# Tuning a minibinder for a mitochondrial inner membrane protease subunit

The target is a mitochondrial inner membrane protease subunit from sordariomyceta.

Target sequence: MPLPQFLKHRHASAPLLILSTTLKTFFFTHLFLTHIYTLKATRGPSMLPTLEVFGDSVLISRYFRRGRDVKVGDVVSFDSVVVAGEEVIKRVVGMQGDFVVLQDEAGRGEKMLQVPEGHCWVVGDNLSASRDSRHFGPMPMAVIKGKVVAKVFPWSERRWMADGLRLVETY

Starting binder sequence: MDKVYSLVVPPDENILIAVVKRSDGSDIYVFFDIDLEDLSFELAEVYDAKTGEEIDPDSYSYDFMKDRIKRVLKRVKKLLESQ

Predicted complex (target, then binder):
Amino acid sequence: MPLPQFLKHRHASAPLLILSTTLKTFFFTHLFLTHIYTLKATRGPSMLPTLEVFGDSVLISRYFRRGRDVKVGDVVSFDSVVVAGEEVIKRVVGMQGDFVVLQDEAGRGEKMLQVPEGHCWVVGDNLSASRDSRHFGPMPMAVIKGKVVAKVFPWSERRWMADGLRLVETY
Amino acid sequence: MDKVYSLVVPPDENILIAVVKRSDGSDIYVFFDIDLEDLSFELAEVYDAKTGEEIDPDSYSYDFMKDRIKRVLKRVKKLLESQ
Repeated sequence: MPLPQFLKHRHASAPLLILSTTLKTFFFTHLFLTHIYTLKATRGPSMLPTLEVFGDSVLISRYFRRGRDVKVGDVVSFDSVVVAGEEVIKRVVGMQGDFVVLQDEAGRGEKMLQVPEGHCWVVGDNLSASRDSRHFGPMPMAVIKGKVVAKVFPWSERRWMADGLRLVETY
Repeated sequence: MDKVYSLVVPPDENILIAVVKRSDGSDIYVFFDIDLEDLSFELAEVYDAKTGEEIDPDSYSYDFMKDRIKRVLKRVKKLLESQ
């Protein structure tokens, strides 16, 4: 059913309403894109070869920022602790309170640490090409910018991250 | 030969997670069910690190890291008892 013509008669105020609605829509779309979800093109070898080194894009949920509701198996985006201004993507393998053991050089012994409160342990999926917690230690959860929830590009390979990751369900 | 990069033991979960590079160049996460009382462990799940898809755990040999896992569990148990 089309709307009654009386509603269409309110055009004297309609320009202001249309402008107000357009500005609200633009403002909330901007807030959504910057505060709720972000689409990010991925580069570099540290998380890939299941994703291309170049040309892939992922959807990041900002709900998980600062480690909110982050669990083992989650893929997170955060500010690099090594290179200022660089945002990197790694997988959470350990949470606060977990014991982490690293094989150190020459097999002399093993280094063991317990992940401090407010920290997590992150590892890139391409272990040999990743600089992660194995090198810089526990990562503060406060630097987490969000959780990668989906791969969007290439379009033929689009998937929700939860579909392929049993780890997410258990932890 | 497969190489272990790290072992993670969440104290309240009765699991051990091994981060492993396989000899074929692929990376995997290997999950063990553990018991800190008798220092026992049993392979539970294996995942491809890049896809998150499960690899048949019956097809994966972890013999090369058995002694290391046992040492780690002993140290974790000792540290937890000192708390």

All structures and outcomes here are computed, not measured, and each effect comes from comparing predicted interfaces.

## The binder's first and second strands

Problem: What does S6A do in the first strand of the starting design, our reference?

Solution: It is predicted to be harmless. Binder Ser6 only grazes target Val101 and Leu102, and alanine is similarly peripheral, also brushing Val100. Elsewhere, binder Glu45 loses its salt bridge to target Arg166. The reference stays.

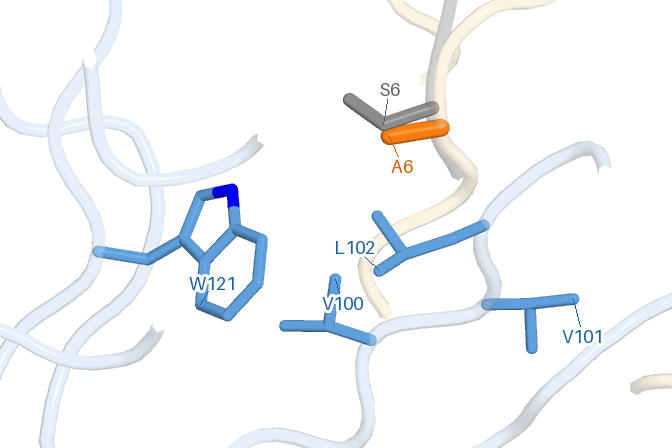
S6A beside target Val100, Val101, Leu102 and Trp121, with the old side chain gray, the new one orange and target residues blue. Throughout, dashed lines are the polar contacts of just the one model drawn; the text follows the consensus of the predictions, so the two can differ.

Problem: How does V19L, in the second strand, fare?

Solution: This replacement is predicted to be harmless. Binder Val19 rests against target Leu127, and the longer leucine also reaches Val123. The binder's Glu45 salt bridge disappears again, and with no net gain, Val19 stays.

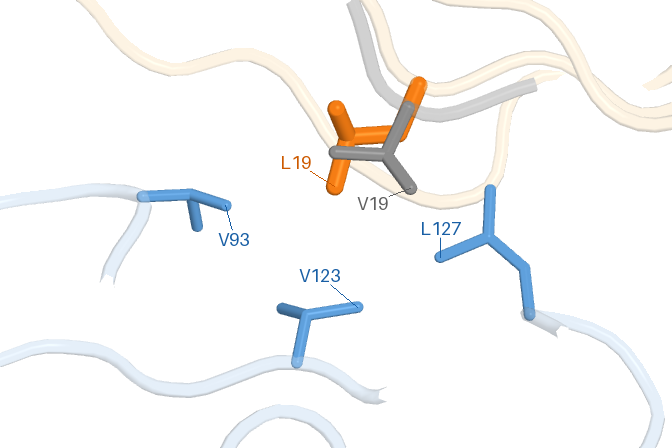
V19L with target Val93, Val123 and Leu127.

Problem: What happens with V9T in the first strand?

Solution: The change is predicted to be very harmful. Binder Val9 makes a backbone hydrogen bond with target Phe99, pairing strands from the two proteins. With threonine, no reliable complex emerges. The two side chains have similar shapes, so the likely problem is a polar hydroxyl where a greasy methyl group belongs.

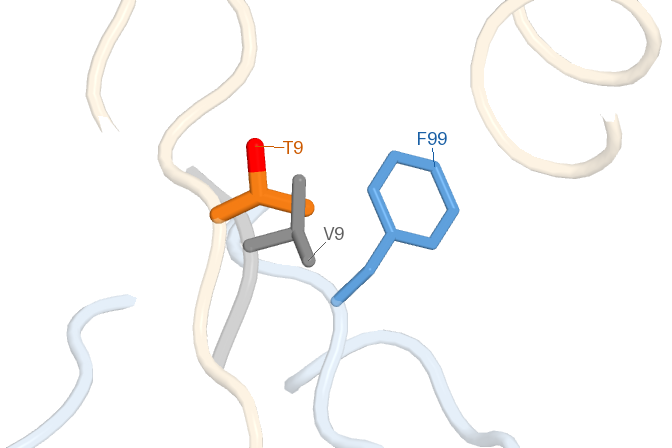
V9T with target Phe99.

## The third strand, the helix and a loop

Problem: What is the effect of D27R in the binder's third strand?

Solution: Arginine is predicted to be severely harmful, leaving the binder's placement uncertain. Binder Asp27 lies against target Leu127 and hydrogen bonds to its backbone. A short carboxylate accepts such bonds well, whereas arginine is long, positive and a donor, so it probably cannot fill that role.

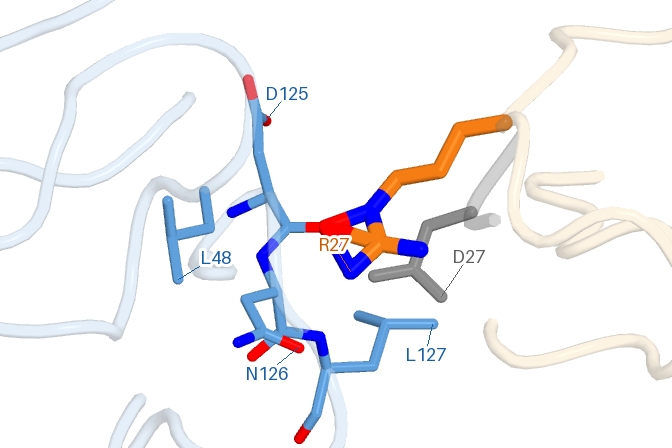
D27R with target Leu48, Asp125, Asn126 and Leu127.

Problem: How does the binder respond to I15V + R75N, in its second strand and helix?

Solution: Together they are predicted to be very harmful, and no dependable docking remains. Binder Ile15 has no lasting target contact, while Arg75 lies against target Met112. Asparagine may be too short to cover that methionine, or valine may weaken the binder's own packing. This trial cannot separate the two.

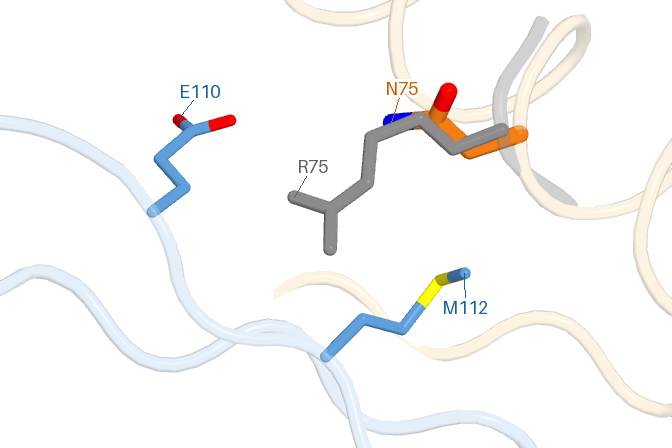
R75N with target Glu110 and Met112.

Problem: What about V19L + K50M, which couples a strand replacement with one in a loop?

Solution: The pair is predicted to be harmless, although the binder shifts on the target. Its residue 19 leaves target Leu127 and merely brushes Val93, while residue 50 trades target Pro49 for Met161. Binder Asp27 stops packing against target Leu127 and nears the like-charged Asp125. Binder Val8 and Tyr47 lose contacts too, and the starting design remains the reference.

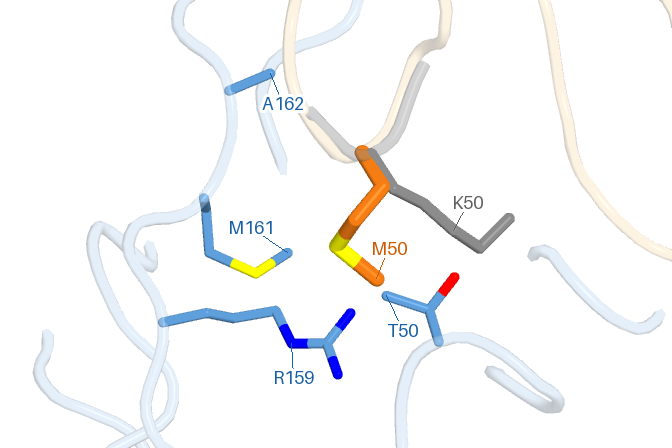
K50M with target Thr50, Arg159, Met161 and Ala162, the old binder overlaid on the new pose.

## Along the paired strand and across the sheet

Problem: What does P10L do at the end of the binder's first strand?

Solution: Leucine is predicted to be helpful. Binder Pro10 sits against target Asp98, and Leu10 keeps that contact while reaching target Val72, plausibly burying more nonpolar surface. Nearby, binder Pro11 loses target Gly97, and binder Glu13 meets target Val168 but approaches the like-charged Asp98. P10L is carried forward into the new reference.

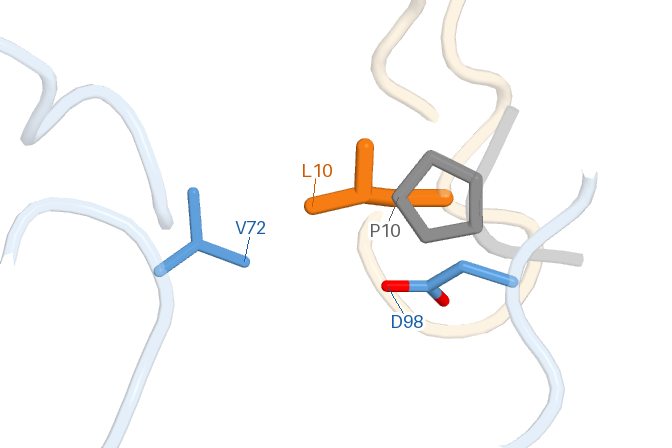
P10L with target Val72 and Asp98.

Problem: How does F31H play out in the third strand?

Solution: The swap is predicted to be harmless. Binder Phe31 leans on target Leu165, whereas the more polar histidine finds no consistent partner. Binder Ile17 picks up the Leu165 contact, which may compensate. The reference keeps Phe31.

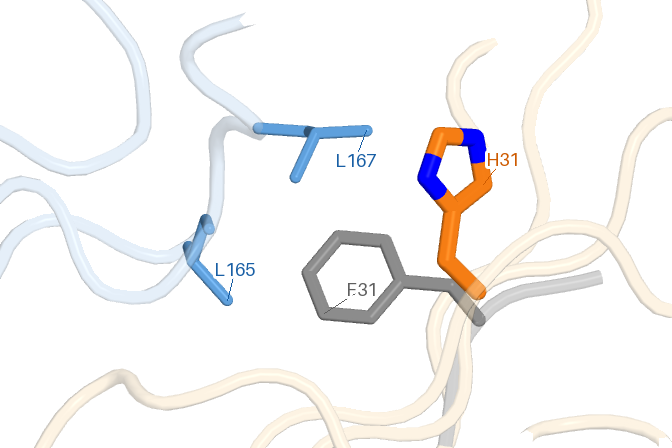
F31H with target Leu165 and Leu167.

Problem: What follows from V8I, in the first strand?

Solution: Isoleucine is predicted to be harmless. Like binder Val8, it nestles against target Val93 and Val100, and both side chains have the beta branching that suits strands. Binder Asp27 loses its hydrogen bond to the target's Leu127 backbone. The replacement is not kept.

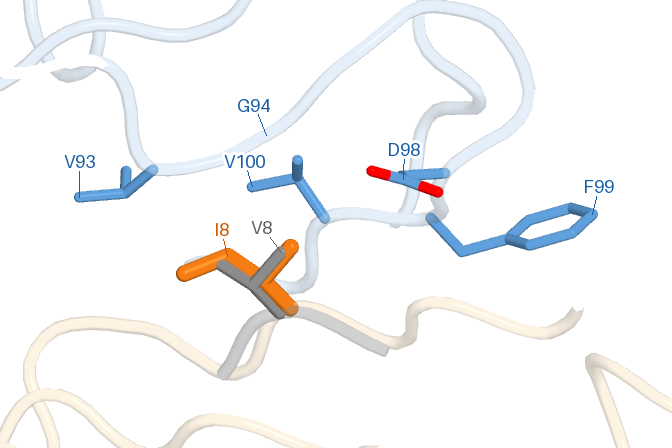
V8I with target Val93, Gly94, Asp98, Phe99 and Val100.

Problem: And L7F, one position earlier?

Solution: This trial is also predicted to be harmless. The backbone hydrogen bond from binder residue 7 to target Val101 survives, and the new ring adds packing against that valine. Binder Arg68, however, stops packing against target Glu110, so gain and loss may cancel. Leu7 stays.

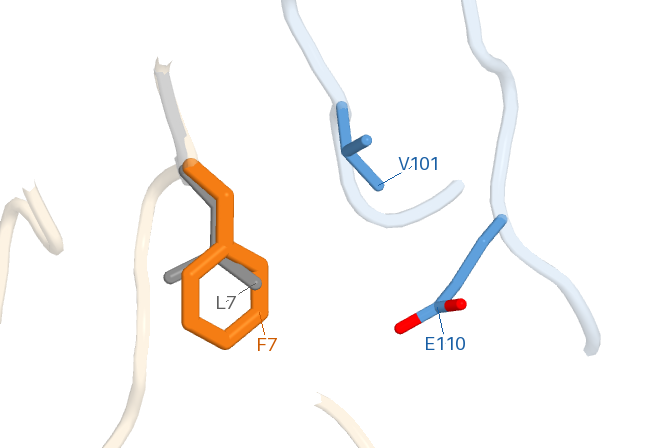
L7F with target Val101 and Glu110.

Problem: What does S6A do now that the reference carries P10L?

Solution: Here it is predicted to be helpful. Binder residue 6 only skims target Val101 and Leu102, whether serine or alanine, so its own contacts do not explain the gain. Binder Tyr29 newly touches target Val123, perhaps reflecting a subtle change in seating. S6A joins the reference, though its earlier neutral result suggests the benefit depends on context.

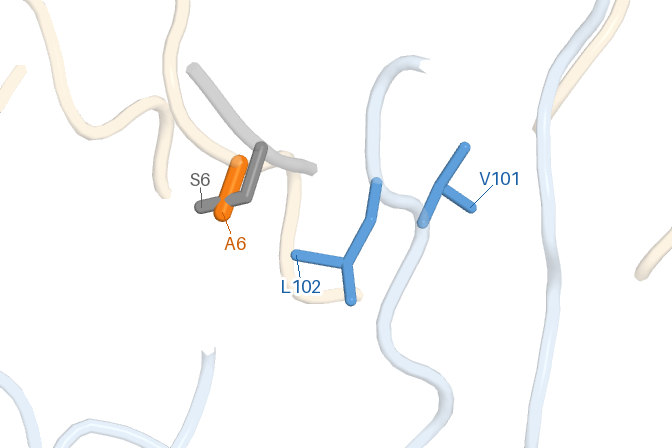
S6A with target Val101 and Leu102.

## Around the target's Leu127 and Val100

Problem: How does V19L + K50M fare on a reference carrying S6A + P10L?

Solution: The combination is predicted to be helpful. Binder Leu19 retains valine's contact with target Leu127. Binder Lys50 in this reference rests on target Asn126, and Met50 covers Pro49 as well, a reasonable partner for an uncharged, flexible side chain.

Binder Asp27 also gains a hydrogen bond to the backbone of target Ser128, and binder Tyr29 now reaches Leu127. Neither replacement is tested alone on this reference, so the credit belongs to the pair. Both are carried forward.

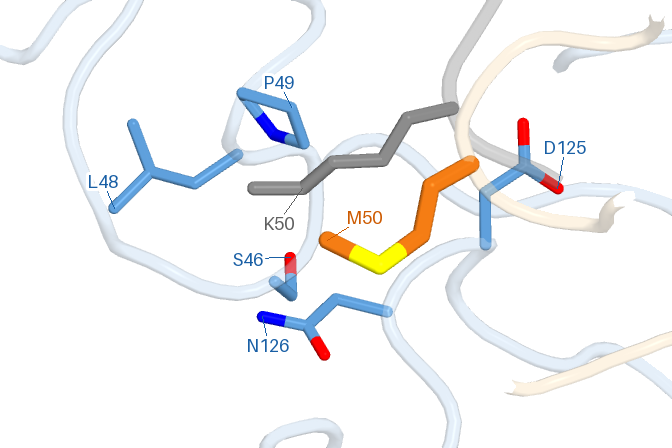
K50M with target Ser46, Leu48, Pro49, Asp125 and Asn126.

Problem: What is the effect of Y5N, early in the first strand?

Solution: Asparagine is predicted to be harmful. Binder Tyr5 lays its side chain against target Leu127, while Asn5 makes only glancing contact with Val101, Leu102, Leu127 and Arg134. A small polar amide probably covers the leucine less well than an aromatic ring. Binder Ile17 gains contact with target Leu167, but the reference keeps Tyr5.

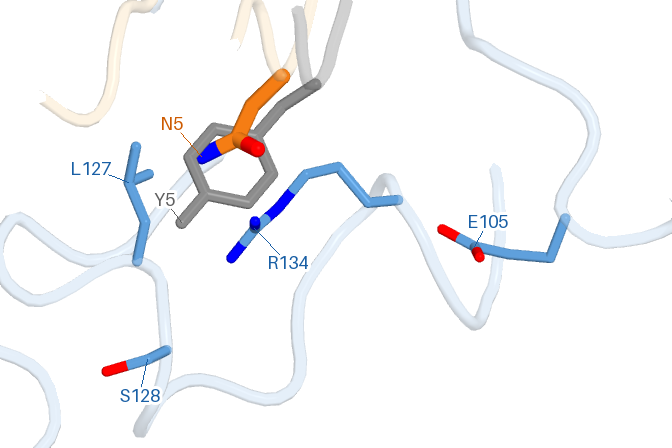
Y5N with target Glu105, Leu127, Ser128 and Arg134.

Problem: How does V8M compare with the reference?

Solution: Methionine is predicted to be very harmful. It keeps binder Val8's contacts with target Val93 and Val100 and extends to Trp121, but binder Tyr29 loses both its hydrogen bond to target Asp125 and its packing against Leu127. Since isoleucine is tolerated here, the site seems to prefer compact, branched side chains, and a longer one may disturb the fit nearby. Val8 stays.

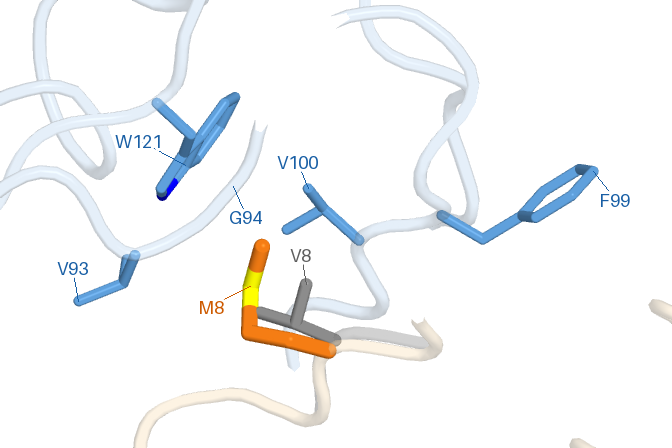
V8M with target Val93, Gly94, Phe99, Val100 and Trp121.

Problem: What happens with D27T + Q83R, in the third strand and at the binder's C-terminus?

Solution: This pair is predicted to be strongly harmful. Binder Thr27 still touches target Leu127, but hydrogen bonds to the backbone of Asp125 instead of Leu127 and Ser128. Binder Arg83 loses glutamine's hydrogen bond to target Gln114, and binder Tyr29 comes away from Leu127.

New contacts from binder Leu19 to target Val93 and Val123, and from binder Lys21 to target Ser128, do not make up the difference. The D27R result makes position 27 a suspect, but either replacement could be responsible, and neither is kept.

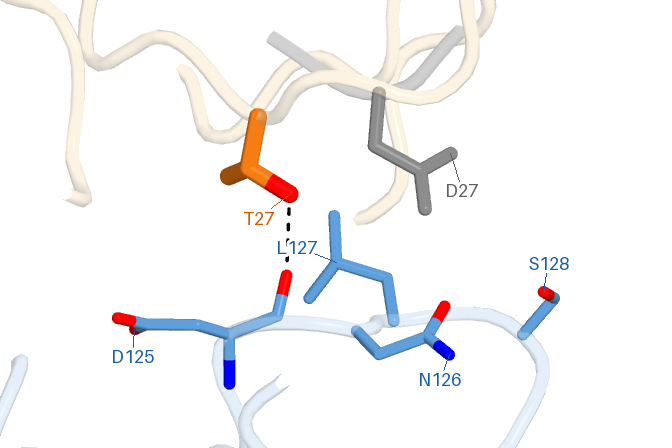
D27T with target Asp125, Asn126, Leu127 and Ser128.

Problem: What does L19G + D33S do across the second and third strands?

Solution: The outcome is predicted to be very harmful, and the binder moves on the target. Gly19 has no side chain to replace leucine's contact with target Leu127. Binder Asp33 has no regular target partner, and serine just grazes target Tyr171.

Binder Asp27 loses its hold on target Leu127 and Ser128, while binder Leu7 and Val72 gain packing against target Val101 and Met112, respectively. Glycine may leave a gap and loosen the strand, though D33S could contribute. The reference is unchanged.

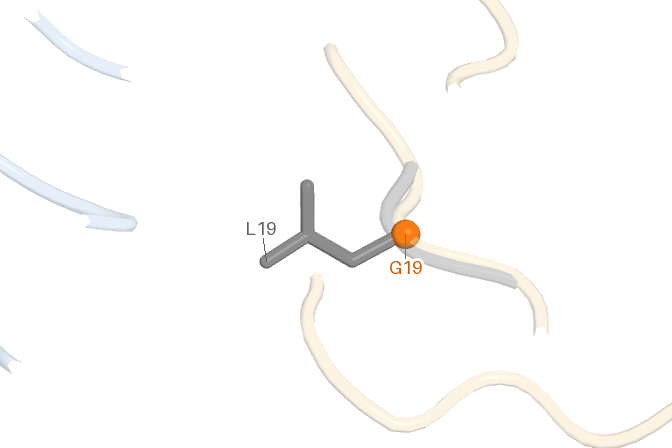
L19G, with the old binder overlaid on the new pose and no target residue near enough to be drawn.

## The whole interface

The best design carries S6A + P10L + V19L + K50M. It is predicted to be far better than the start, with a confidently modelled interface.

Final binder sequence: MDKVYALVVLPDENILIALVKRSDGSDIYVFFDIDLEDLSFELAEVYDAMTGEEIDPDSYSYDFMKDRIKRVLKRVKKLLESQ

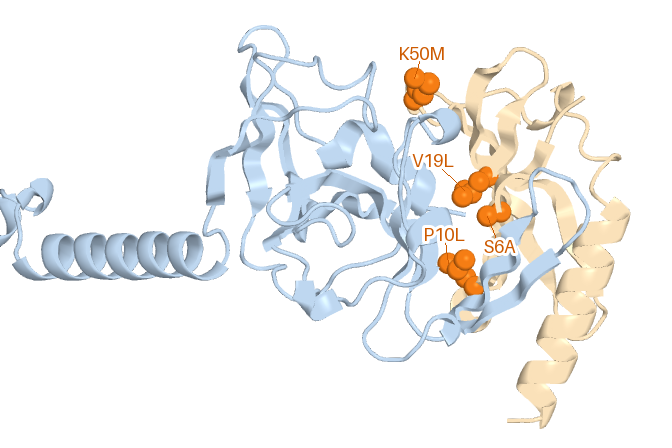
The final complex, with the target pale blue, the binder pale orange and side chains that differ from the start as orange spheres.

The predictions favor a binder that pairs a strand with target Phe99 and Val101 through the backbones of its residues 7 and 9. Along that strand, they favor leucine or phenylalanine at 7, valine or isoleucine at 8, valine at 9, and leucine at 10 to reach target Val72. Alanine at 6 helps once Leu10 is present.

Around target Leu127, they favor an aromatic side chain at binder position 5, valine or leucine at 19, and aspartate at 27 to engage the target backbone. Binder Tyr29 adds packing and a hydrogen bond to target Asp125, while Met50, introduced together with Leu19, covers target Pro49 and Asn126.

The binder's helix completes the modelled interface. Its Val72, Val76, Leu79 and Leu80 provide nonpolar cover across target Phe99, Val101 and Met112, while its Arg68 and Arg71 meet Glu110 and its Arg75 lies on Met112. None of these is tested individually.

The predictions argue against a small polar residue at binder position 5, methionine at 8, threonine at 9 and arginine at 27. They also disfavor I15V + R75N, D27T + Q83R and L19G + D33S, without settling which member of each pair is at fault.